Fitting a nanobody to a four helix bundle protein

How does a binder cover a helical surface that is flat in one place, greasy in another and charged along its edges? The target, a four helix bundle protein from Candidatus Uhrbacteria, poses this problem: glycines and aliphatic side chains lie among lysines and acids, and any charge that a binder buries needs a partner to replace water.

Target sequence: MFVEPYKNLLVWQKANELRRMIFQLTQPLEKNHRRLASQMQAAARSVPQNIAEAYKKGQLGTLIQATKVSGGSLEELLEDLEDCQEDGIIDPEKCAAALKNGRNTKYFIDRYLVGLIKKQASGTWKSRWNPK

Starting nanobody (VHH): QVQLVETGGGLVQAGGSLRLSCATSGFTISGAYIGWYRQAPGKERELVASILSGDIKVYADSVKGRFTISRDNAKNTISLEMNSLKPDDTAVYYCNIARYYGPGGNNWGQGTQVTVSS

Modelled complex:
Amino acid sequence: MFVEPYKNLLVWQKANELRRMIFQLTQPLEKNHRRLASQMQAAARSVPQNIAEAYKKGQLGTLIQATKVSGGSLEELLEDLEDCQEDGIIDPEKCAAALKNGRNTKYFIDRYLVGLIKKQASGTWKSRWNPK
Amino acid sequence: QVQLVETGGGLVQAGGSLRLSCATSGFTISGAYIGWYRQAPGKERELVASILSGDIKVYADSVKGRFTISRDNAKNTISLEMNSLKPDDTAVYYCNIARYYGPGGNNWGQGTQVTVSS
Repeated sequence: MFVEPYKNLLVWQKANELRRMIFQLTQPLEKNHRRLASQMQAAARSVPQNIAEAYKKGQLGTLIQATKVSGGSLEELLEDLEDCQEDGIIDPEKCAAALKNGRNTKYFIDRYLVGLIKKQASGTWKSRWNPK
Repeated sequence: QVQLVETGGGLVQAGGSLRLSCATSGFTISGAYIGWYRQAPGKERELVASILSGDIKVYADSVKGRFTISRDNAKNTISLEMNSLKPDDTAVYYCNIARYYGPGGNNWGQGTQVTVSS
């Protein structure tokens, strides 16, 4: 069975795990904090989605830019989580777990970016879809 | 909304220096992924320098040792110090802040022209 190549990326896997966690975490917010829940869910979805879409295109510059956008979305999500923790509107243990997972995902994004930028500088990138 | 304005471009002789500045408004740049890109006529826009989370700085090989990226979170400004300029550095320079606005986030300034004469 064909598996999309981006699903083998550790950075994507961590981002997708976070997305699923945020979806579950925000369900209790839907009644009284609907805009915040929708905002957090959108940010969480964008993190793996931007990487997946750019990876499929096979262009290194596009992938670097998309991965940076994923990092920005993650930063917004982390800020929302910190606000939720401070305001006491999400269970403290669940919020702390999500923050830990989010910071770990940010680490993987940074490591991936360092690697991609190094490949750009050296000219060693080859598309997974169109090897030379 | 988020606004980015580049300044500090101009005409300079080879070996000279320039300092580019990007004034940002509409959000806080702390923790954001930021960068400077450039585009020469007939070429694709390319990364020059970027600050990743945790203040990890990365540079294109062509500018390492000559350019320095920095940010001032209190003033919401991003800077690029350019030394030992070469004619090949001639381009429009754009600052960029990566923020979620949808797929491909598009937080670019208008650009500032840098021209290095031989």

Numbering runs sequentially along each chain, not by an antibody scheme. Every structure and outcome here is computed, and no binding has been measured.

Initially, the binder's Tyr33 lies across the target's Gly71, Ile109 and Leu113 and hydrogen-bonds to Asp110. The binder's Leu52 and Val58 cover the target's Leu113 and Ile117, while its Arg99 pairs with the target's Glu76. All replacements are in the binder, and each mutant is compared with the incumbent, the best design so far.

1. What does G31Y, a ring in place of a CDR1 glycine, do? Prediction: it is predicted to be tolerated, leaving the design about level. Gly31 only grazes the target's Glu75, and the tyrosine finds no lasting partner. The binder's Asn96 gains a hydrogen bond to the target's Lys68, but the starting design remains the incumbent.

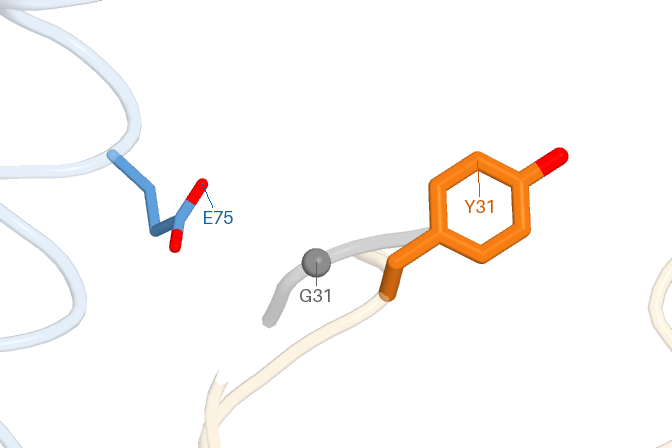
G31Y near the target's Glu75, with the old side chain gray, the new one orange and target residues blue. Throughout, dashed lines are the polar contacts of just the one model drawn; the text goes by what most predictions agree on, which may be fewer bonds.

2. How does CDR3 respond to A98W with Y100Q? Prediction: the pair is expected to hurt. Ala98 sits against the target's Lys68 and Val69, and Tyr100 against Ala42, Ser46 and Ser73; the mutant cannot be placed reliably. Crowding by tryptophan or loss of the tyrosine ring could each be responsible.

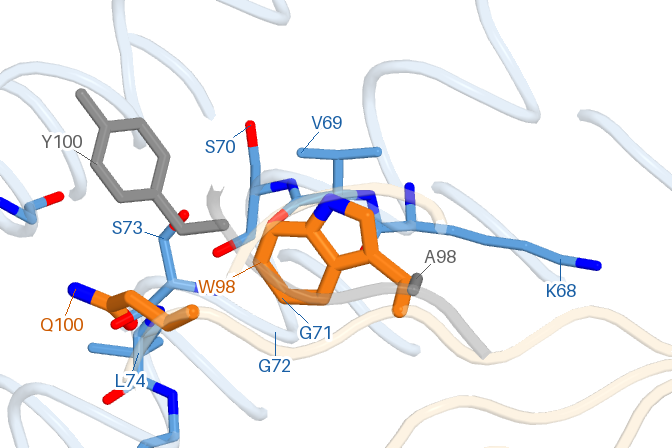
A98W and Y100Q overlaid on the earlier pose, near the target's Lys68, Val69 and Ser73.

3. What follows from A32Y in CDR1? Prediction: this mutant outperforms the incumbent in silico and takes its place. Alanine makes no steady contact, whereas tyrosine reaches the target's Gly72, Glu75 and Glu76, plausibly because a glycine leaves room for a ring against the helix. The target's Lys106 also gains a hydrogen bond to the binder's Gly31 backbone and now meets Tyr33 rather than Ser53.

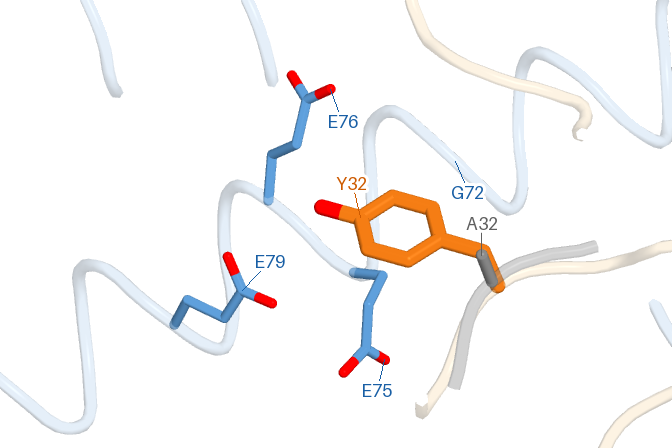
A32Y beside the target's Gly72, Glu75, Glu76 and Glu79.

4. Suppose Y33N in CDR1 accompanies L52Y in CDR2? Prediction: the combination is predicted to be severely damaging. Tyr33 spans the target's Lys68, Gly71, Lys106, Ile109, Asp110 and Leu113, with Leu52 sharing Leu113. No dependable binding mode remains, and the effects of shrinking one side chain and enlarging the other cannot be separated.

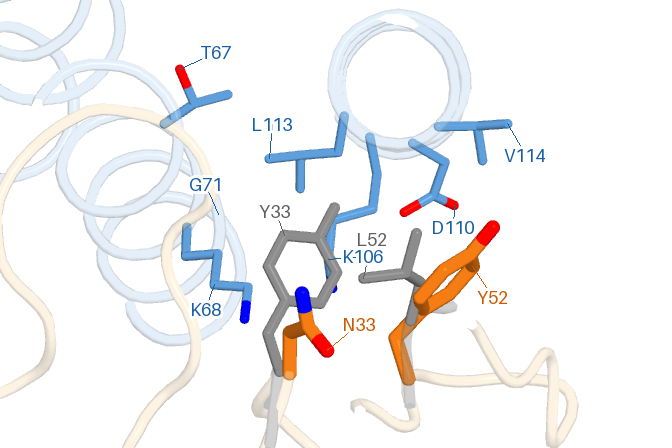
Y33N and L52Y overlaid on the earlier pose, near the target's Gly71, Asp110 and Leu113.

5. What about V58Y in CDR2? Prediction: it is computed to be strongly unfavorable. Valine rests against the target's Ile117, while the tyrosine mutant has no trustworthy pose. A long, rigid ring with a polar tip may fit this aliphatic patch poorly.

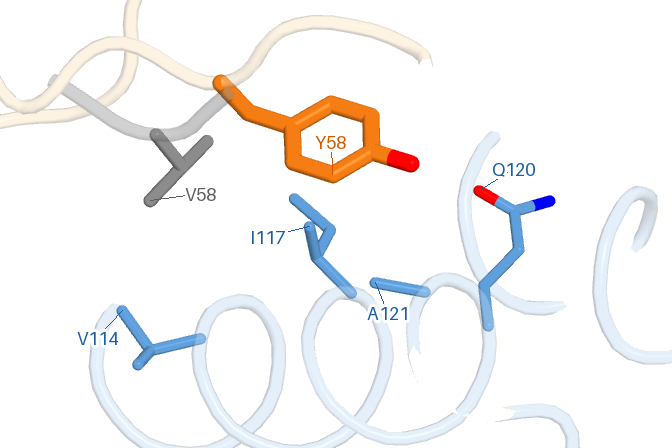
V58Y near the target's Val114, Ile117, Gln120 and Ala121.

6. What happens when S53G and I56V trim CDR2? Prediction: the mutant underperforms in silico. Ser53 hydrogen-bonds to the target's Asp110 through both backbone and side chain, whereas glycine only brushes it. Val56 loses isoleucine's faint touch on the target's Val114, which the binder's Leu52 now contacts. The lost hydrogen bonds are the likelier cause, though neither replacement is tested alone.

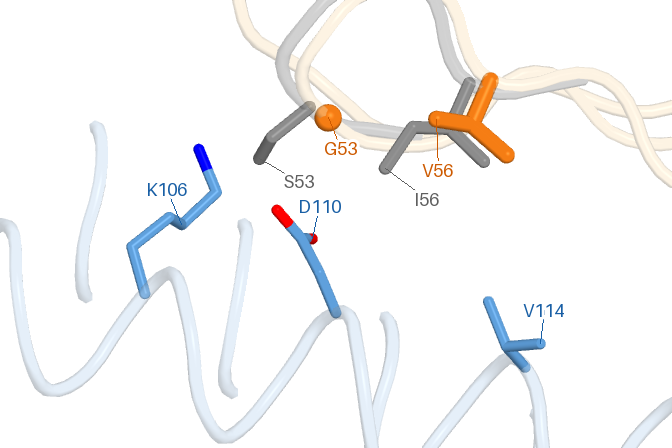
S53G and I56V near the target's Lys106, Asp110 and Val114.

7. How much does Y33F, the removal of a hydroxyl, change? Prediction: it is expected to hurt badly. Phenylalanine keeps the ring but cannot donate tyrosine's hydrogen bond to the target's Asp110, and the model finds no convincing complex. One inference is that a ring reaching this close to a carboxylate must offer it a polar partner.

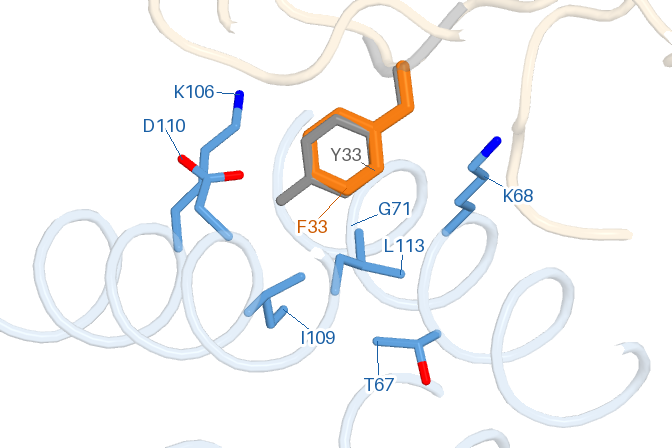
Y33F among the target's Lys68, Gly71, Asp110 and Leu113.

8. And Y33W, a larger aromatic at the same position? Prediction: this replacement is computed to be unfavorable. Tryptophan retains tyrosine's target contacts, including the hydrogen bond to Asp110. The binder's Leu52 and Asn96 gain contacts, but its Gly31 loses the bond to the target's Lys106. The bulkier ring may displace the loop, though the contacts do not settle the matter.

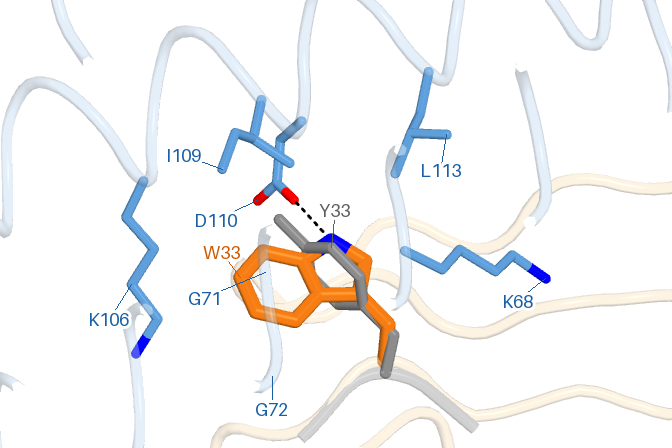
Y33W among the target's Gly71, Lys106, Asp110 and Leu113.

9. Where does Y32S, a small polar residue in CDR1, lead? Prediction: the mutant underperforms by a wide margin in silico. Tyr32 covers the target's Gly72, Glu75 and Glu76, and with serine the placement becomes uncertain. Lost ring contact probably contributes, but cannot explain everything, since the starting design holds a pose with alanine here.

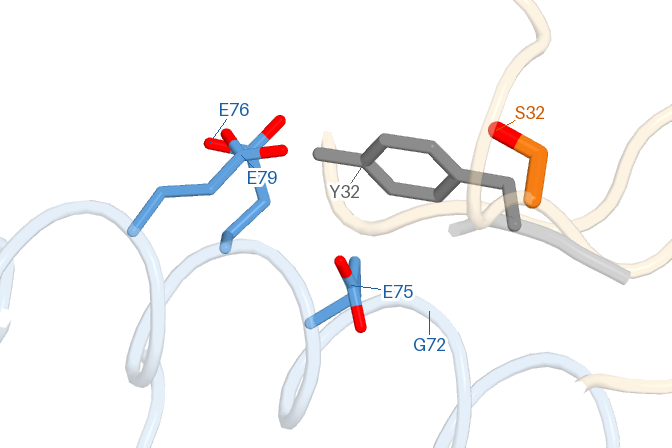
Y32S beside the target's Gly72, Glu75 and Glu76.

10. What comes of pairing Y33E with Y100F? Prediction: together they are predicted to be highly damaging. Tyr33 bonds to the target's Asp110 and Tyr100 touches Ser46 and Ser73, but the mutant has no credible pose. Glutamate would bring like charge toward Asp110, a plausible cause, although the phenylalanine's share is unknown.

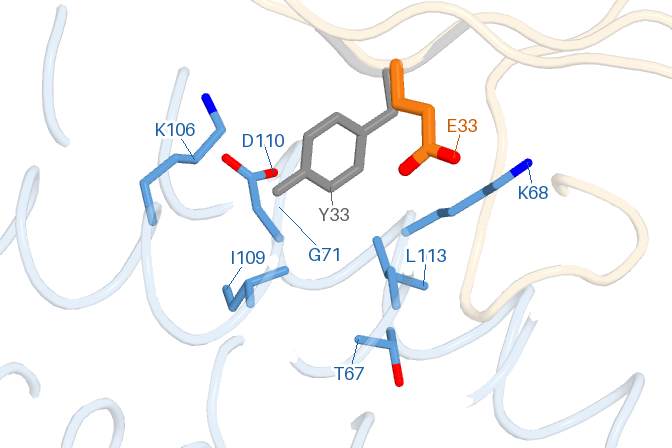
Y33E overlaid on the earlier pose, near the target's Lys68, Lys106 and Asp110.

11. How do two aspartates, G31D and Y100D, fare? Prediction: they are computed to be very unfavorable. The incumbent joins Gly31's backbone to the target's Lys106 and lays Tyr100 against Ser46 and Ser73; the mutant cannot be positioned with confidence. Repulsion from the target's Glu75 and Glu76 is possible, but neither replacement can be singled out.

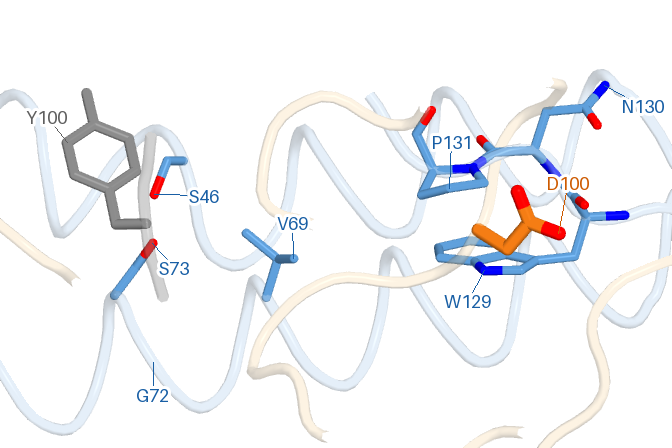
Y100D overlaid on the earlier pose, near the target's Ser46, Val69 and Ser73.

12. What if Y33W is combined with L52T? Prediction: the pair is expected to hurt severely. Both original residues touch the target's Leu113, and no reliable arrangement survives their replacement. Y33W alone keeps its pose and costs less, so the shorter, more polar threonine appears to add harm, at least alongside tryptophan.

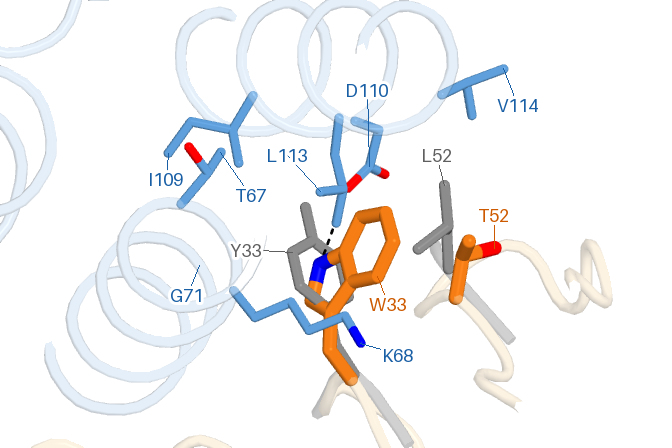
Y33W and L52T near the target's Asp110, Leu113 and Val114.

13. What does L52N do on its own? Prediction: the mutant greatly underperforms in silico. Leucine makes a nonpolar contact with the target's Leu113, while asparagine leaves the complex unresolved. The two are similar in size, which suggests that this position needs hydrophobic character.

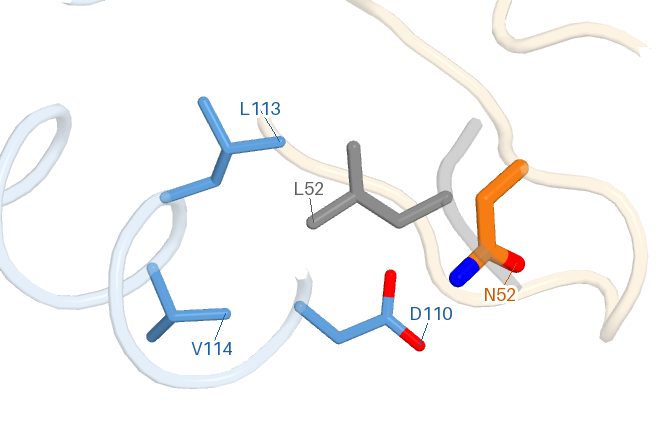
L52N overlaid on the earlier pose, near the target's Asp110, Leu113 and Val114.

14. How does CDR1 take a charge through Y32E? Prediction: it is predicted to be heavily damaging. The ring that lies along the target's Gly72, Glu75 and Glu76 is gone, and no well-defined pose emerges. An acid facing acids probably adds repulsion to the loss of contact.

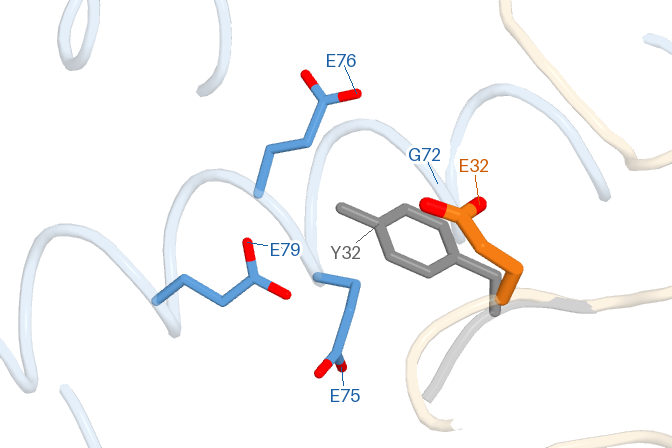
Y32E beside the target's Glu75, Glu76 and Glu79.

15. And Y32P, which constrains the backbone? Prediction: proline is expected to hurt. Of tyrosine's target partners it keeps only Glu75, and the nanobody shifts. The binder's Gly31 and Tyr33 let go of the target's Lys106, and new contacts from its Leu47, Ser53 and Asn96 apparently do not compensate.

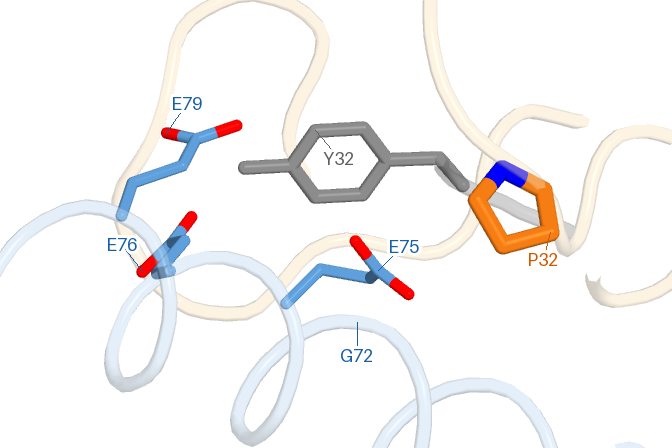
Y32P beside the target's Gly72, Glu75 and Glu76.

16. What does proline do one position along, in Y33P? Prediction: this mutant underperforms in silico. Pro33 touches the target's Lys68 and Gly71 but falls short of Lys106, Ile109, Asp110 and Leu113. The binder's Gly31 and Ser53 lose hydrogen bonds, while its Gly54 backbone gains one to Asp110. That substitute may explain why proline keeps a pose where phenylalanine does not.

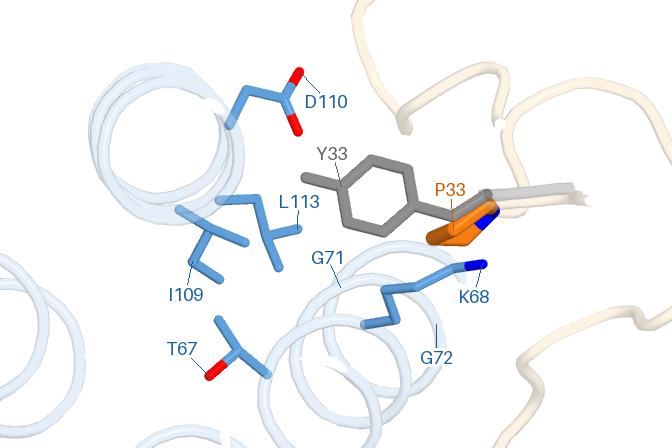
Y33P near the target's Lys68, Gly71 and Asp110.

17. What is the effect of V58L in CDR2? Prediction: it is computed to be favorable, and the mutant becomes the incumbent. Leucine keeps valine's contact with the target's Ile117 and extends to Val114. Given the result with tyrosine, this patch seems to suit a little more aliphatic reach rather than bulk as such.

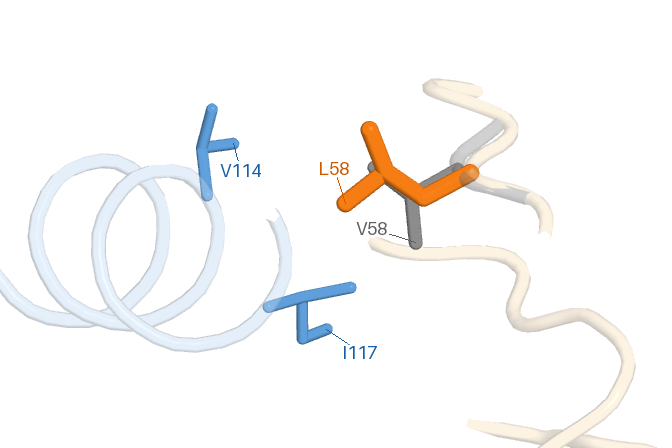
V58L beside the target's Val114 and Ile117.

18. How do Y100R and G102S act in CDR3? Prediction: the pair is predicted to be advantageous and is carried forward. Tyr100 touches the target's Ser46, whereas arginine lies along Ala43 and Ser73 and forms a salt bridge with Glu76, which the binder's Arg99 gives up. Position 102 makes no lasting contact before or after. Arginine is the likelier contributor, but serine could act through loop shape.

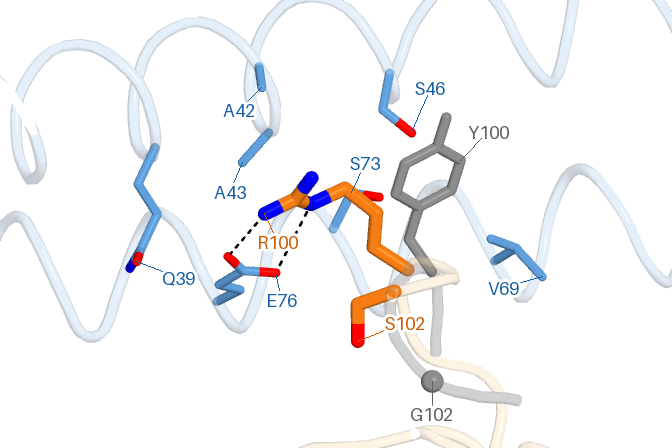
Y100R and G102S near the target's Ala43, Ser46, Ser73 and Glu76.

The best design overall carries A32Y, V58L, Y100R and G102S. It far outperforms the start in silico, with a confidently modelled interface in which its Tyr32 also hydrogen-bonds to the target's Glu79.

Final nanobody: QVQLVETGGGLVQAGGSLRLSCATSGFTISGYYIGWYRQAPGKERELVASILSGDIKLYADSVKGRFTISRDNAKNTISLEMNSLKPDDTAVYYCNIARRYSPGGNNWGQGTQVTVSS

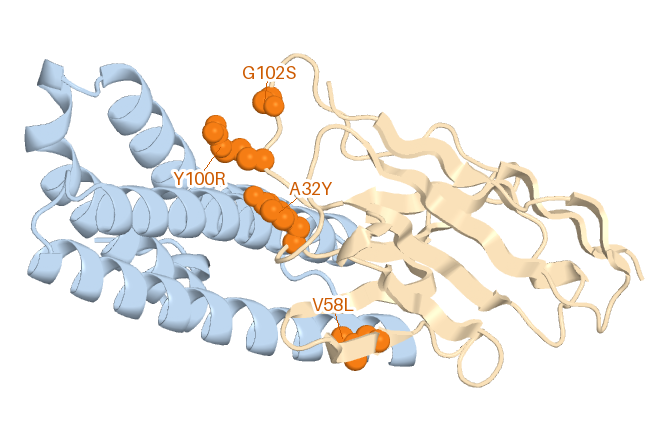
The final complex, target pale blue and binder pale orange, with side chains that differ from the start as orange spheres.

What, then, does this target want? The predictions favor tyrosines at binder positions 32 and 33, the first lying over the target's Gly72 beside its glutamates, the second spanning Gly71 to Leu113 and bonding to Asp110. They favor leucines at 52 and 58 for the target's Leu113, Val114 and Ile117. With less certainty, because these come from paired replacements, they favor serine at 53 for Asp110 and arginine at 100 for Glu76. The binder's Tyr37 and Ser50, never varied, supply hydrogen bonds to the target's Lys68.

The predictions argue against acids facing the target's carboxylates, small residues at 32 or 33, a polar side chain at 52 and a bulky ring at 58. Even other aromatics fall short at 33, where both tyrosine's shape and its hydroxyl appear to matter.